The target is a DUF5082 domain-containing protein, or possibly a single domain of it. Its binding site is a long surface formed by helices, where tyrosines and other hydrophobic side chains lie among charged and polar ones. The binder is an antibody Fv, a pair of heavy and light variable domains.

Target sequence: MGNNEFKCINAIRKVEEEWNRTEEELKMEMKKLENRMHQIHDQFCFTKQNIEMMEEEVTYFSKTMESTDSLSDYFQELSDVYEELNSDYYGELAHIEEIYQLKQKELQLVSEKYAKDIARLRKELYVEN

Starting design: VH: EVQLVESGGGLVQPGRSLRLSCTASGFTFSFSAMSWVRQAPGKGLEWVAEIGSPGMGSHTEYAESVKGRFTISRDDSKSIVYLQMNSLRTEDTALYYCTRLKLPRDSGGGKYYDAMDVWGKGTTVTVSS VL: DIQMTQSPSSVSASVGDRVTITCRASQSIYSDLNWYQQKPGKAPKLLIYAASSLQSGVPSRFSGSGSGTDFTLTISSLQPEDFASYFCQQGFRHPWTFGGGTKVEME

The predicted pose of the binder on its target:
Amino acid sequence: MGNNEFKCINAIRKVEEEWNRTEEELKMEMKKLENRMHQIHDQFCFTKQNIEMMEEEVTYFSKTMESTDSLSDYFQELSDVYEELNSDYYGELAHIEEIYQLKQKELQLVSEKYAKDIARLRKELYVEN
Amino acid sequence: EVQLVESGGGLVQPGRSLRLSCTASGFTFSFSAMSWVRQAPGKGLEWVAEIGSPGMGSHTEYAESVKGRFTISRDDSKSIVYLQMNSLRTEDTALYYCTRLKLPRDSGGGKYYDAMDVWGKGTTVTVSS
Amino acid sequence: DIQMTQSPSSVSASVGDRVTITCRASQSIYSDLNWYQQKPGKAPKLLIYAASSLQSGVPSRFSGSGSGTDFTLTISSLQPEDFASYFCQQGFRHPWTFGGGTKVEME
């Protein structure tokens, strides 16, 4: 009689411990993704600022040198670099957001699974009493 | 179906406050950046505020005309964006639209831009003595 | 702030006409330009993003071109539902700014 109650209580405790560990692992992975998104965003902003500064410098030299033909290729190179920066940035963001969404869904499913398991074990405890 | 529905507009005196709400449905709200755009009677469009997705830390940006007076926020559990408008002025009189910025994954692997691909019907704010 | 100058402010046209609207930025915005349509009493609708990319569900008679500072929206054969106001918007740097609009109305 008391032995069965003790087994049910211990089973509930084991499920709760597994639940907490699994959620902590998922949350840690999600935090790493958030940090990576922030890193990518900071790199994008920094590189975009550098492109803007380079364009301002070339514009200034163009006015000083009175020669526009030799610098048109340089403006085109800046445009090509900016397009590549955009493609890389938004491509990486899209990829990370997809993985993050999968982790959020997994976290929700994990919570539903363990909550059901605990509810079942508690029902078994009451029935035996 | 993707929808944005604004509410909370009304007639208020200068110096008073209003809180606008925007309820989103039909898409994964937590992965989108959201913004507010206003249109004064007979005038053009003016961007007001923006809030990024939670994955990017929910960063906020404001138009200079509203900085320090307006606060954008989001509740991802309810899929709602808020605009708290304090110290209202007569020049804040406008139709206020809630907008969604294009999701990174909706743009494929190519260029992405801060384009507002979903708009609500708007809510009217009138600031008059 | 990046200023967007849109012209003309209005155009009178007939169904079947080719309509061209221009937008000029006060500095280079590369290809970070969006076009919106707004019908009376309705919210704006995205037509073109990234200067030339057609938004899903937008008819192919709409096209965009340009880069840098000078941009064009073209309606190749105006339809009755195209009588509306059109706005450009730069997405290069906050604050996002709009052109003053172009009203396309029936002649």

Nothing here is measured in a lab: every structure and every verdict on an edit comes from a model's prediction. Binder residues carry the prefix H: or L: for the heavy or light chain, and target residues carry none. Numbering runs sequentially along each chain and follows no antibody scheme.

The first step pairs F to H at position H:31, in the CDR-H1 loop, with Y to R at position L:30, in CDR-L1. H:F31 rests against E97, Y100 and Q101, while L:Y30 nestles among I51, L78, S79 and Y82 and hydrogen-bonds to E55. Predicted affinity falls sharply, so the starting design stays. The model cannot place this variant with confidence. Putting more polar side chains at both ends of the site may cost too much packing, though neither edit can be singled out.

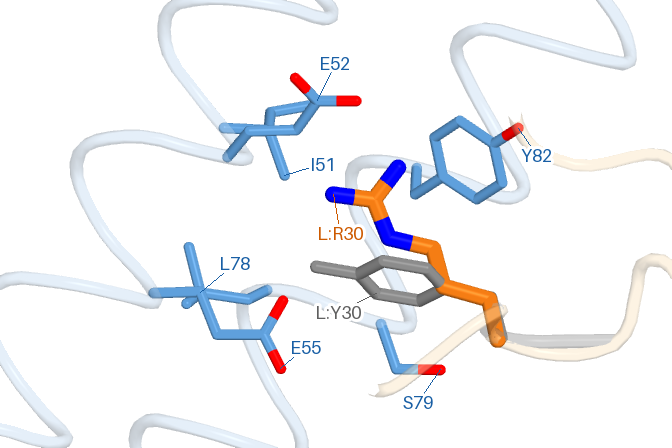
Y to R at position L:30, overlaid on the earlier pose, with the old side chain gray, the new one orange and target residues including I51, E55 and Y82 blue. Dashes in these pictures mark polar contacts in a single prediction; the text follows the consensus of the predictions, so the two can differ.

Next comes D to P at position H:114, in CDR-H3, where the aspartate only grazes Y90. Predicted binding is stronger, and this becomes the best design so far. The proline settles against Y90, probably because its nonpolar ring suits an aromatic neighbor better than a carboxylate does. The gain comes despite the loss of the H:G57 backbone hydrogen bond to H38 and the H:K111 salt bridge to E83.

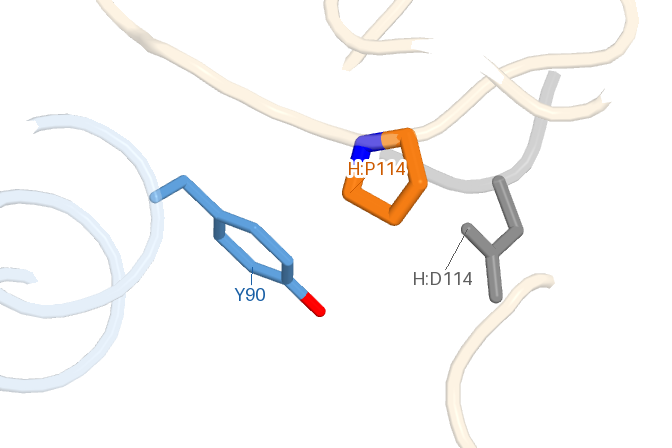
D to P at position H:114, beside target Y90.

The third step is T to V at position H:28, in CDR-H1. The threonine both touches Q101 and hydrogen-bonds to it. By the model, the variant is less likely to bind, and it is dropped. Valine has nearly the same shape and still meets Q101, but it has no hydroxyl, so the missing hydrogen bond is a likely cause. Elsewhere, H:Y112 leaves G91 and A94, while H:K111 regains its salt bridge.

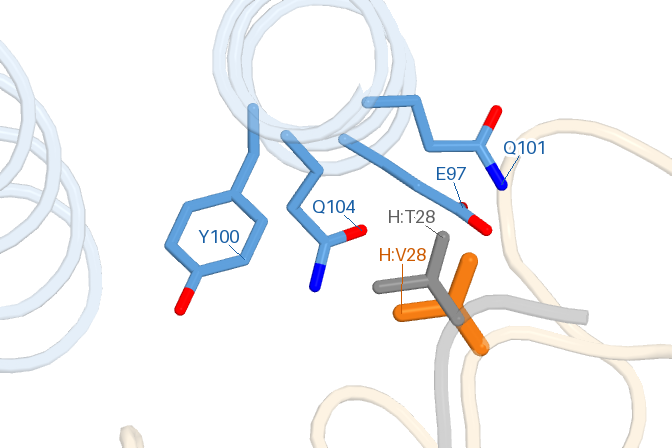
T to V at position H:28, with target E97, Y100, Q101 and Q104.

Step four combines F to I at position H:31 with Y to M at position H:113, in CDR-H3. The phenylalanine now lies against M37, I96, E97 and Y100, and the tyrosine just brushes Y90. Predicted affinity rises, and both edits are carried forward. H:I31 touches Q101, H:M113 has no lasting contact, and H:P104 reaches Y90, while some packing against G91, L93 and A94 disappears. These contacts do not readily explain the gain or assign it to either edit.

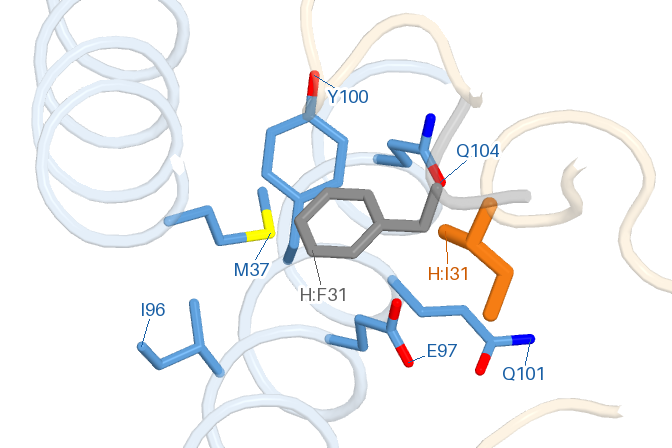
F to I at position H:31, among target residues including M37, E97, Y100 and Q101.

Step five makes four edits: G to A at position H:57, P to E at position H:104, D to N at position L:32 and R to E at position L:93. Beforehand, H:G57 in CDR-H2 skims H38, and H:P104 in CDR-H3 covers Y90, L93 and A94. L:D32 in CDR-L1 hydrogen-bonds to Y82, and L:R93 in CDR-L3 forms a salt bridge with E52.

Predicted binding is about the same, and none of the edits is kept. The binder shifts: H:A57 still skims H38, H:E104 loses steady contact, L:N32 hydrogen-bonds to E83 and L:E93 leans on Y82. The new contacts may roughly offset the lost ones.

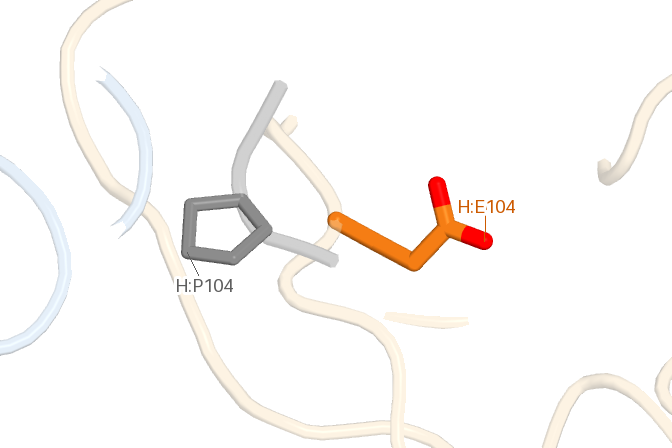
P to E at position H:104, with the old binder overlaid on the new pose and no target residue near enough to draw.

The sixth step tries L to M at position H:103, a CDR-H3 residue in faint contact with E97. Predicted affinity holds level, so leucine stays. Methionine makes the same glancing contact, which suggests that in this pose neither hydrophobic side chain has much to grip.

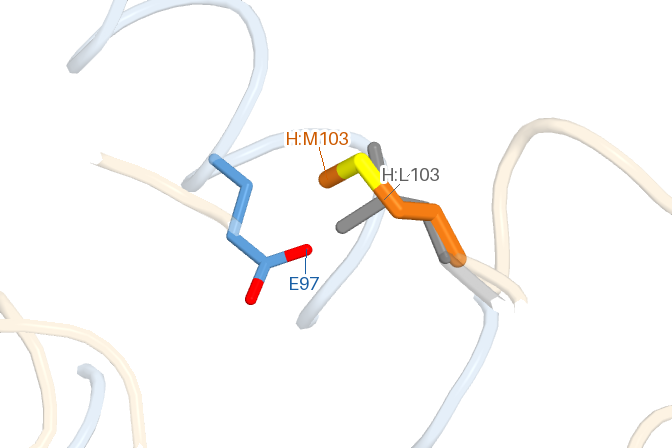
L to M at position H:103, near target E97.

Step seven is Y to W at position L:30, whose tyrosine hydrogen-bonds to E55 and sits against S79 and Y82. Predicted binding is much weaker, and the edit is discarded. Tryptophan touches the same residues but makes no hydrogen bond to E55, and neighboring L:S31 loses its own to E83. The larger ring apparently cannot make up for a well-placed hydroxyl on this acidic stretch.

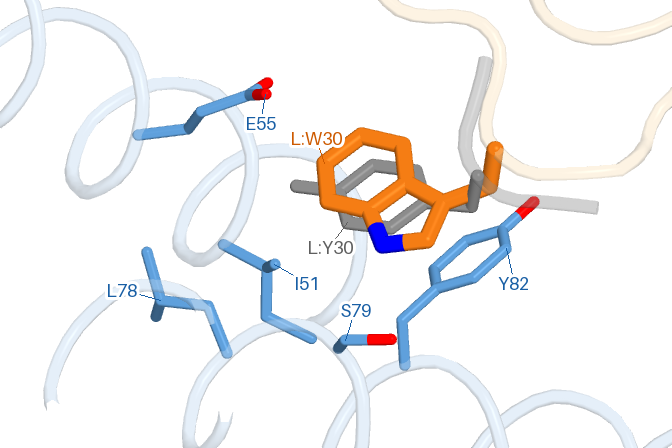
Y to W at position L:30, with target I51, E55, L78, S79 and Y82.

In step eight, M to V at position H:56, in CDR-H2, accompanies Y to L at position H:112, in CDR-H3. The methionine contacts M37 and H41, and the tyrosine contacts Y90. The model finds the variant about as likely to bind, and it is not adopted. H:V56 retains H41 and H:L112 retains Y90. A shift in pose also brings H:G55 to H38, H:H59 to H41 and H:L103 to Y90, perhaps compensating for the smaller side chains.

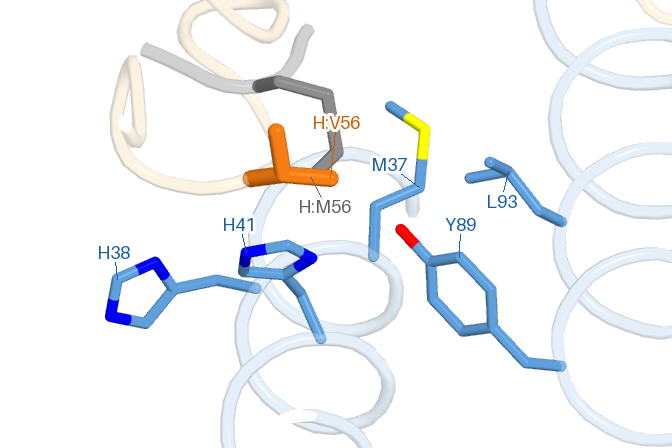
M to V at position H:56, with target M37, H38, H41, Y89 and L93.

Step nine brings A to F at position H:33 in CDR-H1, L to M at position H:103 and G to S at position H:108 in CDR-H3, and I to V at position L:29 in CDR-L1. Apart from the leucine's brush with E97, none of the old residues holds a contact. Together the edits are predicted to boost binding, and all four enter the best design so far.

The pose moves, with H:F33 against L93 and H:M103 against Y90, while H:S108 and L:V29 make no steady contact. H:I31 picks up M37 and E97, and H:T28 trades its hydrogen bond to Q101 for contact with Y100. Fuller coverage of the hydrophobic middle of the site is a plausible reason for the gain. Since H:M103 made no difference alone, any benefit from it seems to depend on its companions.

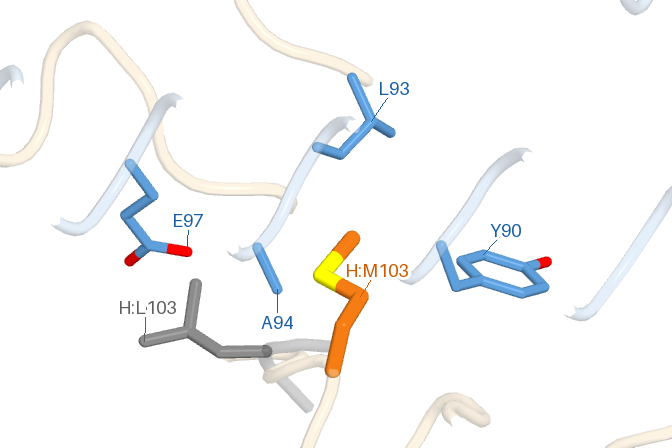
L to M at position H:103, with target Y90, L93, A94 and E97.

The tenth step joins T to P at position H:28, I to F at position H:31, G to K at position H:109 and P to G at position H:114. H:T28 touches Y100, H:I31 spans M37, E97 and Y100, H:G109 in CDR-H3 has no regular partner, and H:P114 rests on Y90. Predicted affinity falls steeply, and the set is rejected. In a shifted pose, H:P28 and H:G114 lose hold of the target, H:F31 meets E97 and Q101, and H:K109 hardly reaches S87. H:F33 also leaves L93, so the cost could lie in several places.

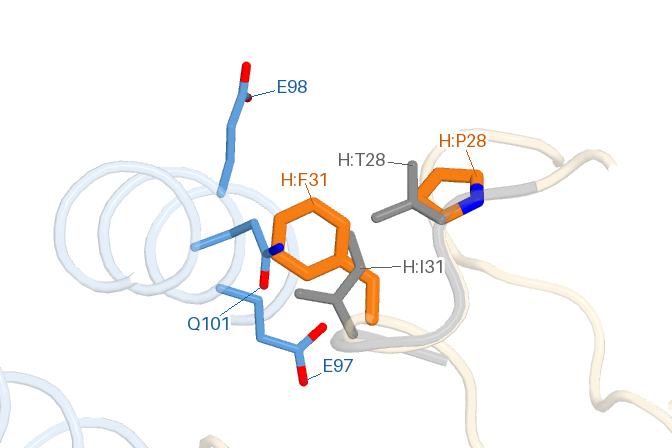
I to F at position H:31 and T to P at position H:28, with the old binder overlaid on the new pose near target E97, E98 and Q101.

Step eleven makes P to G at position H:114 by itself, replacing the ring that lies against Y90. Predicted binding is greatly reduced, so proline remains. Glycine makes no steady contact, and as the binder moves, H:F33 and H:M56 both come off L93. This edit alone is thus enough for a large loss like the previous one. Proline probably supplies both packing surface and a stiffer loop, and glycine offers neither.

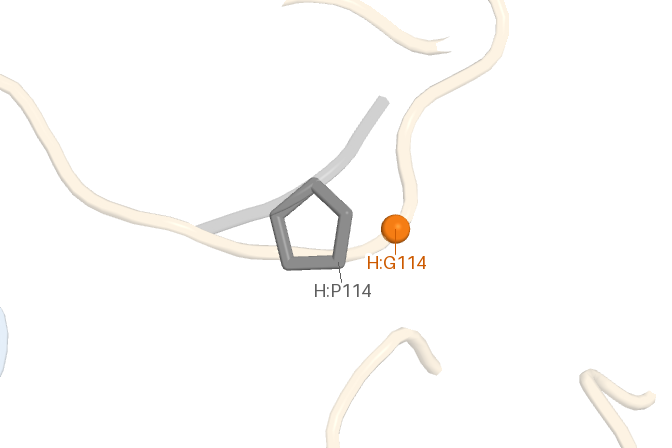
P to G at position H:114, with the old binder overlaid on the new pose and no target residue near enough to draw.

Step twelve groups G to H at position H:55, M to S at position H:56, P to W at position H:114 and F to M at position L:92. In CDR-H2, the H:G55 backbone hydrogen-bonds to H38, and H:M56 fits among M37, H41, Y89 and L93. H:P114 meets Y90, while L:F92 in CDR-L3 touches Y82 and E83 and bonds to N86 through its backbone. The model rates the variant far less likely to bind, and it is set aside. No reliable pose emerges, possibly because several anchoring points are disturbed at once.

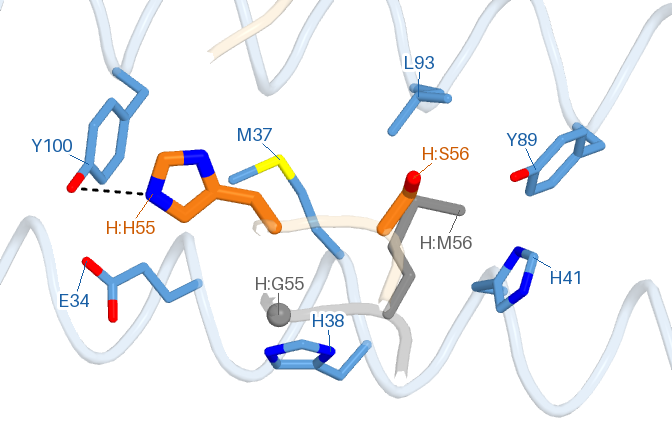
M to S at position H:56 and G to H at position H:55, with target residues including M37, H38, H41, Y89 and L93.

The thirteenth step applies T to V at position H:28 and G to A at position H:57. The threonine lies against Y100, and the glycine is at the fringe of H38. Predicted binding is essentially unchanged, and neither edit is retained. H:V28 touches Y100, Q101 and Q104, while H:A57 has no stable contact. Valine was costly in step three, but the threonine's hydrogen bond to Q101 has since gone, so its hydroxyl may now be dispensable.

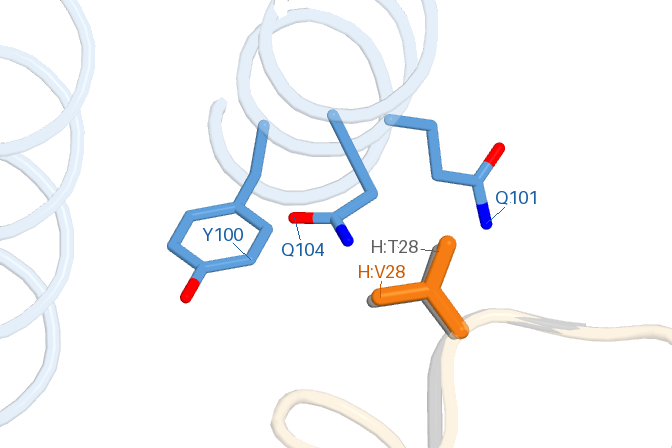
T to V at position H:28, with target Y100, Q101 and Q104.

Step fourteen is S to V at position H:30, a CDR-H1 residue that only just reaches Y100. Predicted affinity stays about where it was, and serine is kept. Valine sits more fully against Y100, and H:H59 gains a hydrogen bond to H41. Added contact at this edge of the site seems to count for little.

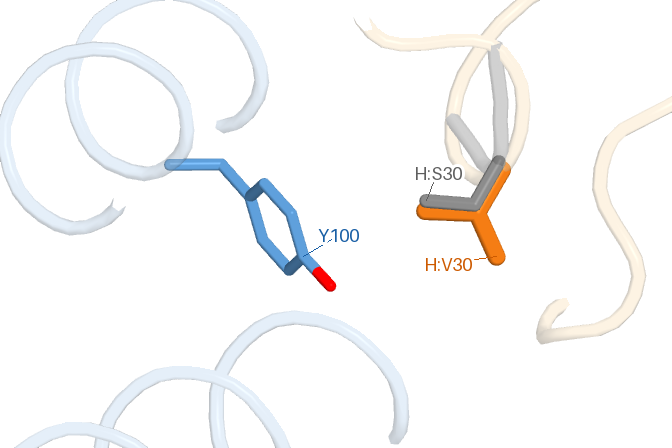
S to V at position H:30, beside target Y100.

Step fifteen couples M to F at position H:113 with R to E at position L:93. The methionine lightly touches Y90, while the arginine now forms a salt bridge with E55 and lies along Y82. The pair is predicted to diminish binding severely and is dropped. There is no trustworthy pose to inspect. Glutamate could be repelled by E55, although it was tolerated in step five, with another pose and other edits. The bulkier phenylalanine could also disturb CDR-H3.

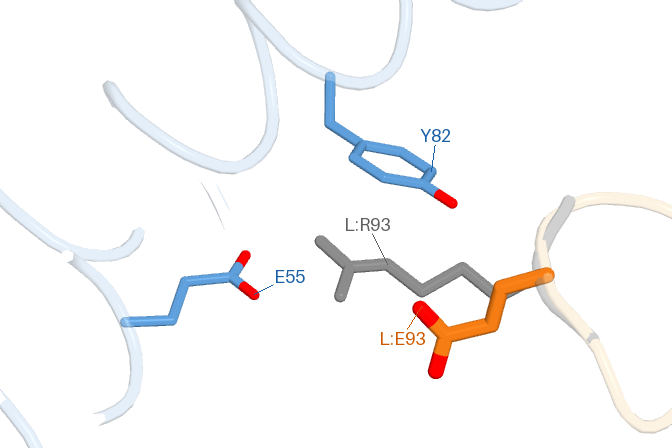
R to E at position L:93, overlaid on the earlier pose with target E55 and Y82.

In step sixteen, P to D at position H:114 exchanges the proline on Y90 for the starting residue. Predicted binding is far weaker, and proline stays. The model finds no convincing placement for the variant. In keeping with the other edits here, the likely reading is that Y90 is better served by a compact, rigid, nonpolar partner than by a charge.

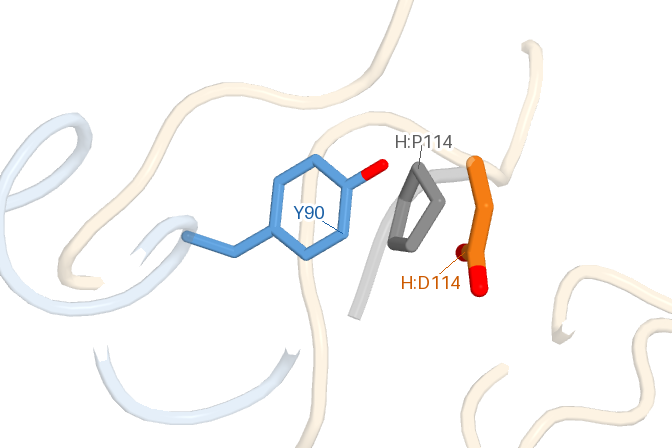
P to D at position H:114, overlaid on the earlier pose with target Y90.

Step seventeen combines S to G at position H:30, F to M at position H:33, M to R at position H:56 and G to S at position H:57. H:S30 and H:G57 graze Y100 and H38 respectively, H:F33 presses on L93, and H:M56 lies among M37, H41, Y89 and L93. Predicted affinity falls a long way, and the edits are left behind. The pose is too uncertain to read. A charged arginine in a largely hydrophobic patch is one suspect and the lost aromatic ring another, but neither is tested alone.

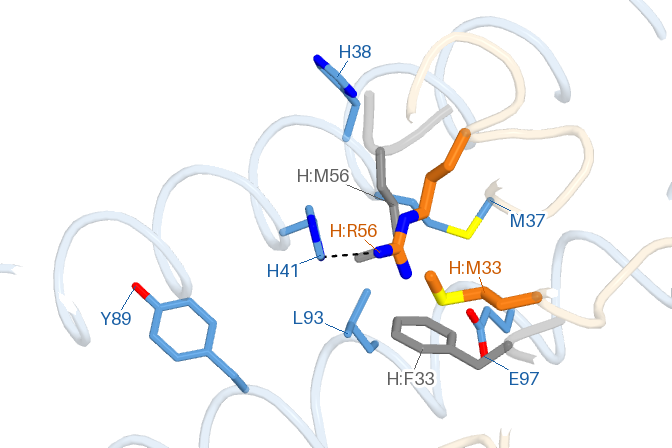
M to R at position H:56 and F to M at position H:33, with target residues including M37, H41, Y89 and L93.

The best design overall is the one from step nine, which differs from the start in carrying H:I31, H:F33, H:M103, H:S108, H:M113, H:P114 and L:V29. Its predicted binding is far stronger than the starting design's, though the modelled interface is only moderately confident.

Final design: VH: EVQLVESGGGLVQPGRSLRLSCTASGFTFSISFMSWVRQAPGKGLEWVAEIGSPGMGSHTEYAESVKGRFTISRDDSKSIVYLQMNSLRTEDTALYYCTRLKMPRDSSGGKYMPAMDVWGKGTTVTVSS VL: DIQMTQSPSSVSASVGDRVTITCRASQSVYSDLNWYQQKPGKAPKLLIYAASSLQSGVPSRFSGSGSGTDFTLTISSLQPEDFASYFCQQGFRHPWTFGGGTKVEME

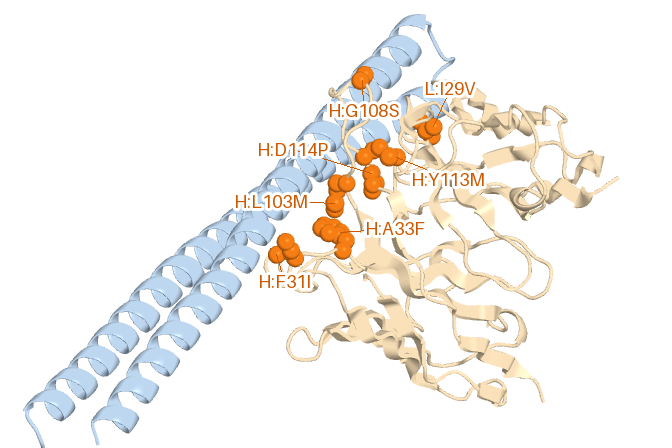
The whole final complex, with the target pale blue, the binder pale orange and side chains that differ from the start as orange spheres.

The predictions favor a binder that covers the middle of this site with nonpolar side chains. The clearest preference is for proline at H:114 against Y90, where H:M103 and H:Y112 also gather. Nearby, aromatic H:F33 meets L93, H:M56 fills the patch around M37 and Y89, and H:I31 extends the cover to Y100, although the evidence for these comes from grouped edits.

Around that center, the favored design matches the target's polar groups. Positive L:R93 and H:K111 face E55 and E83, the negative framework residue H:E61 faces K48, and the H:G55 backbone bonds to H38. L:F92 lies against Y82, and L:Y30, preferred over tryptophan in an earlier pose, ends up hydrogen-bonded to S79 and D80.

The predictions argue against glycine or aspartate at H:114, tryptophan at L:30, and removing a hydroxyl while it is making a hydrogen bond. More tentatively, they disfavor polar or charged side chains at H:56 and a negative charge facing E55.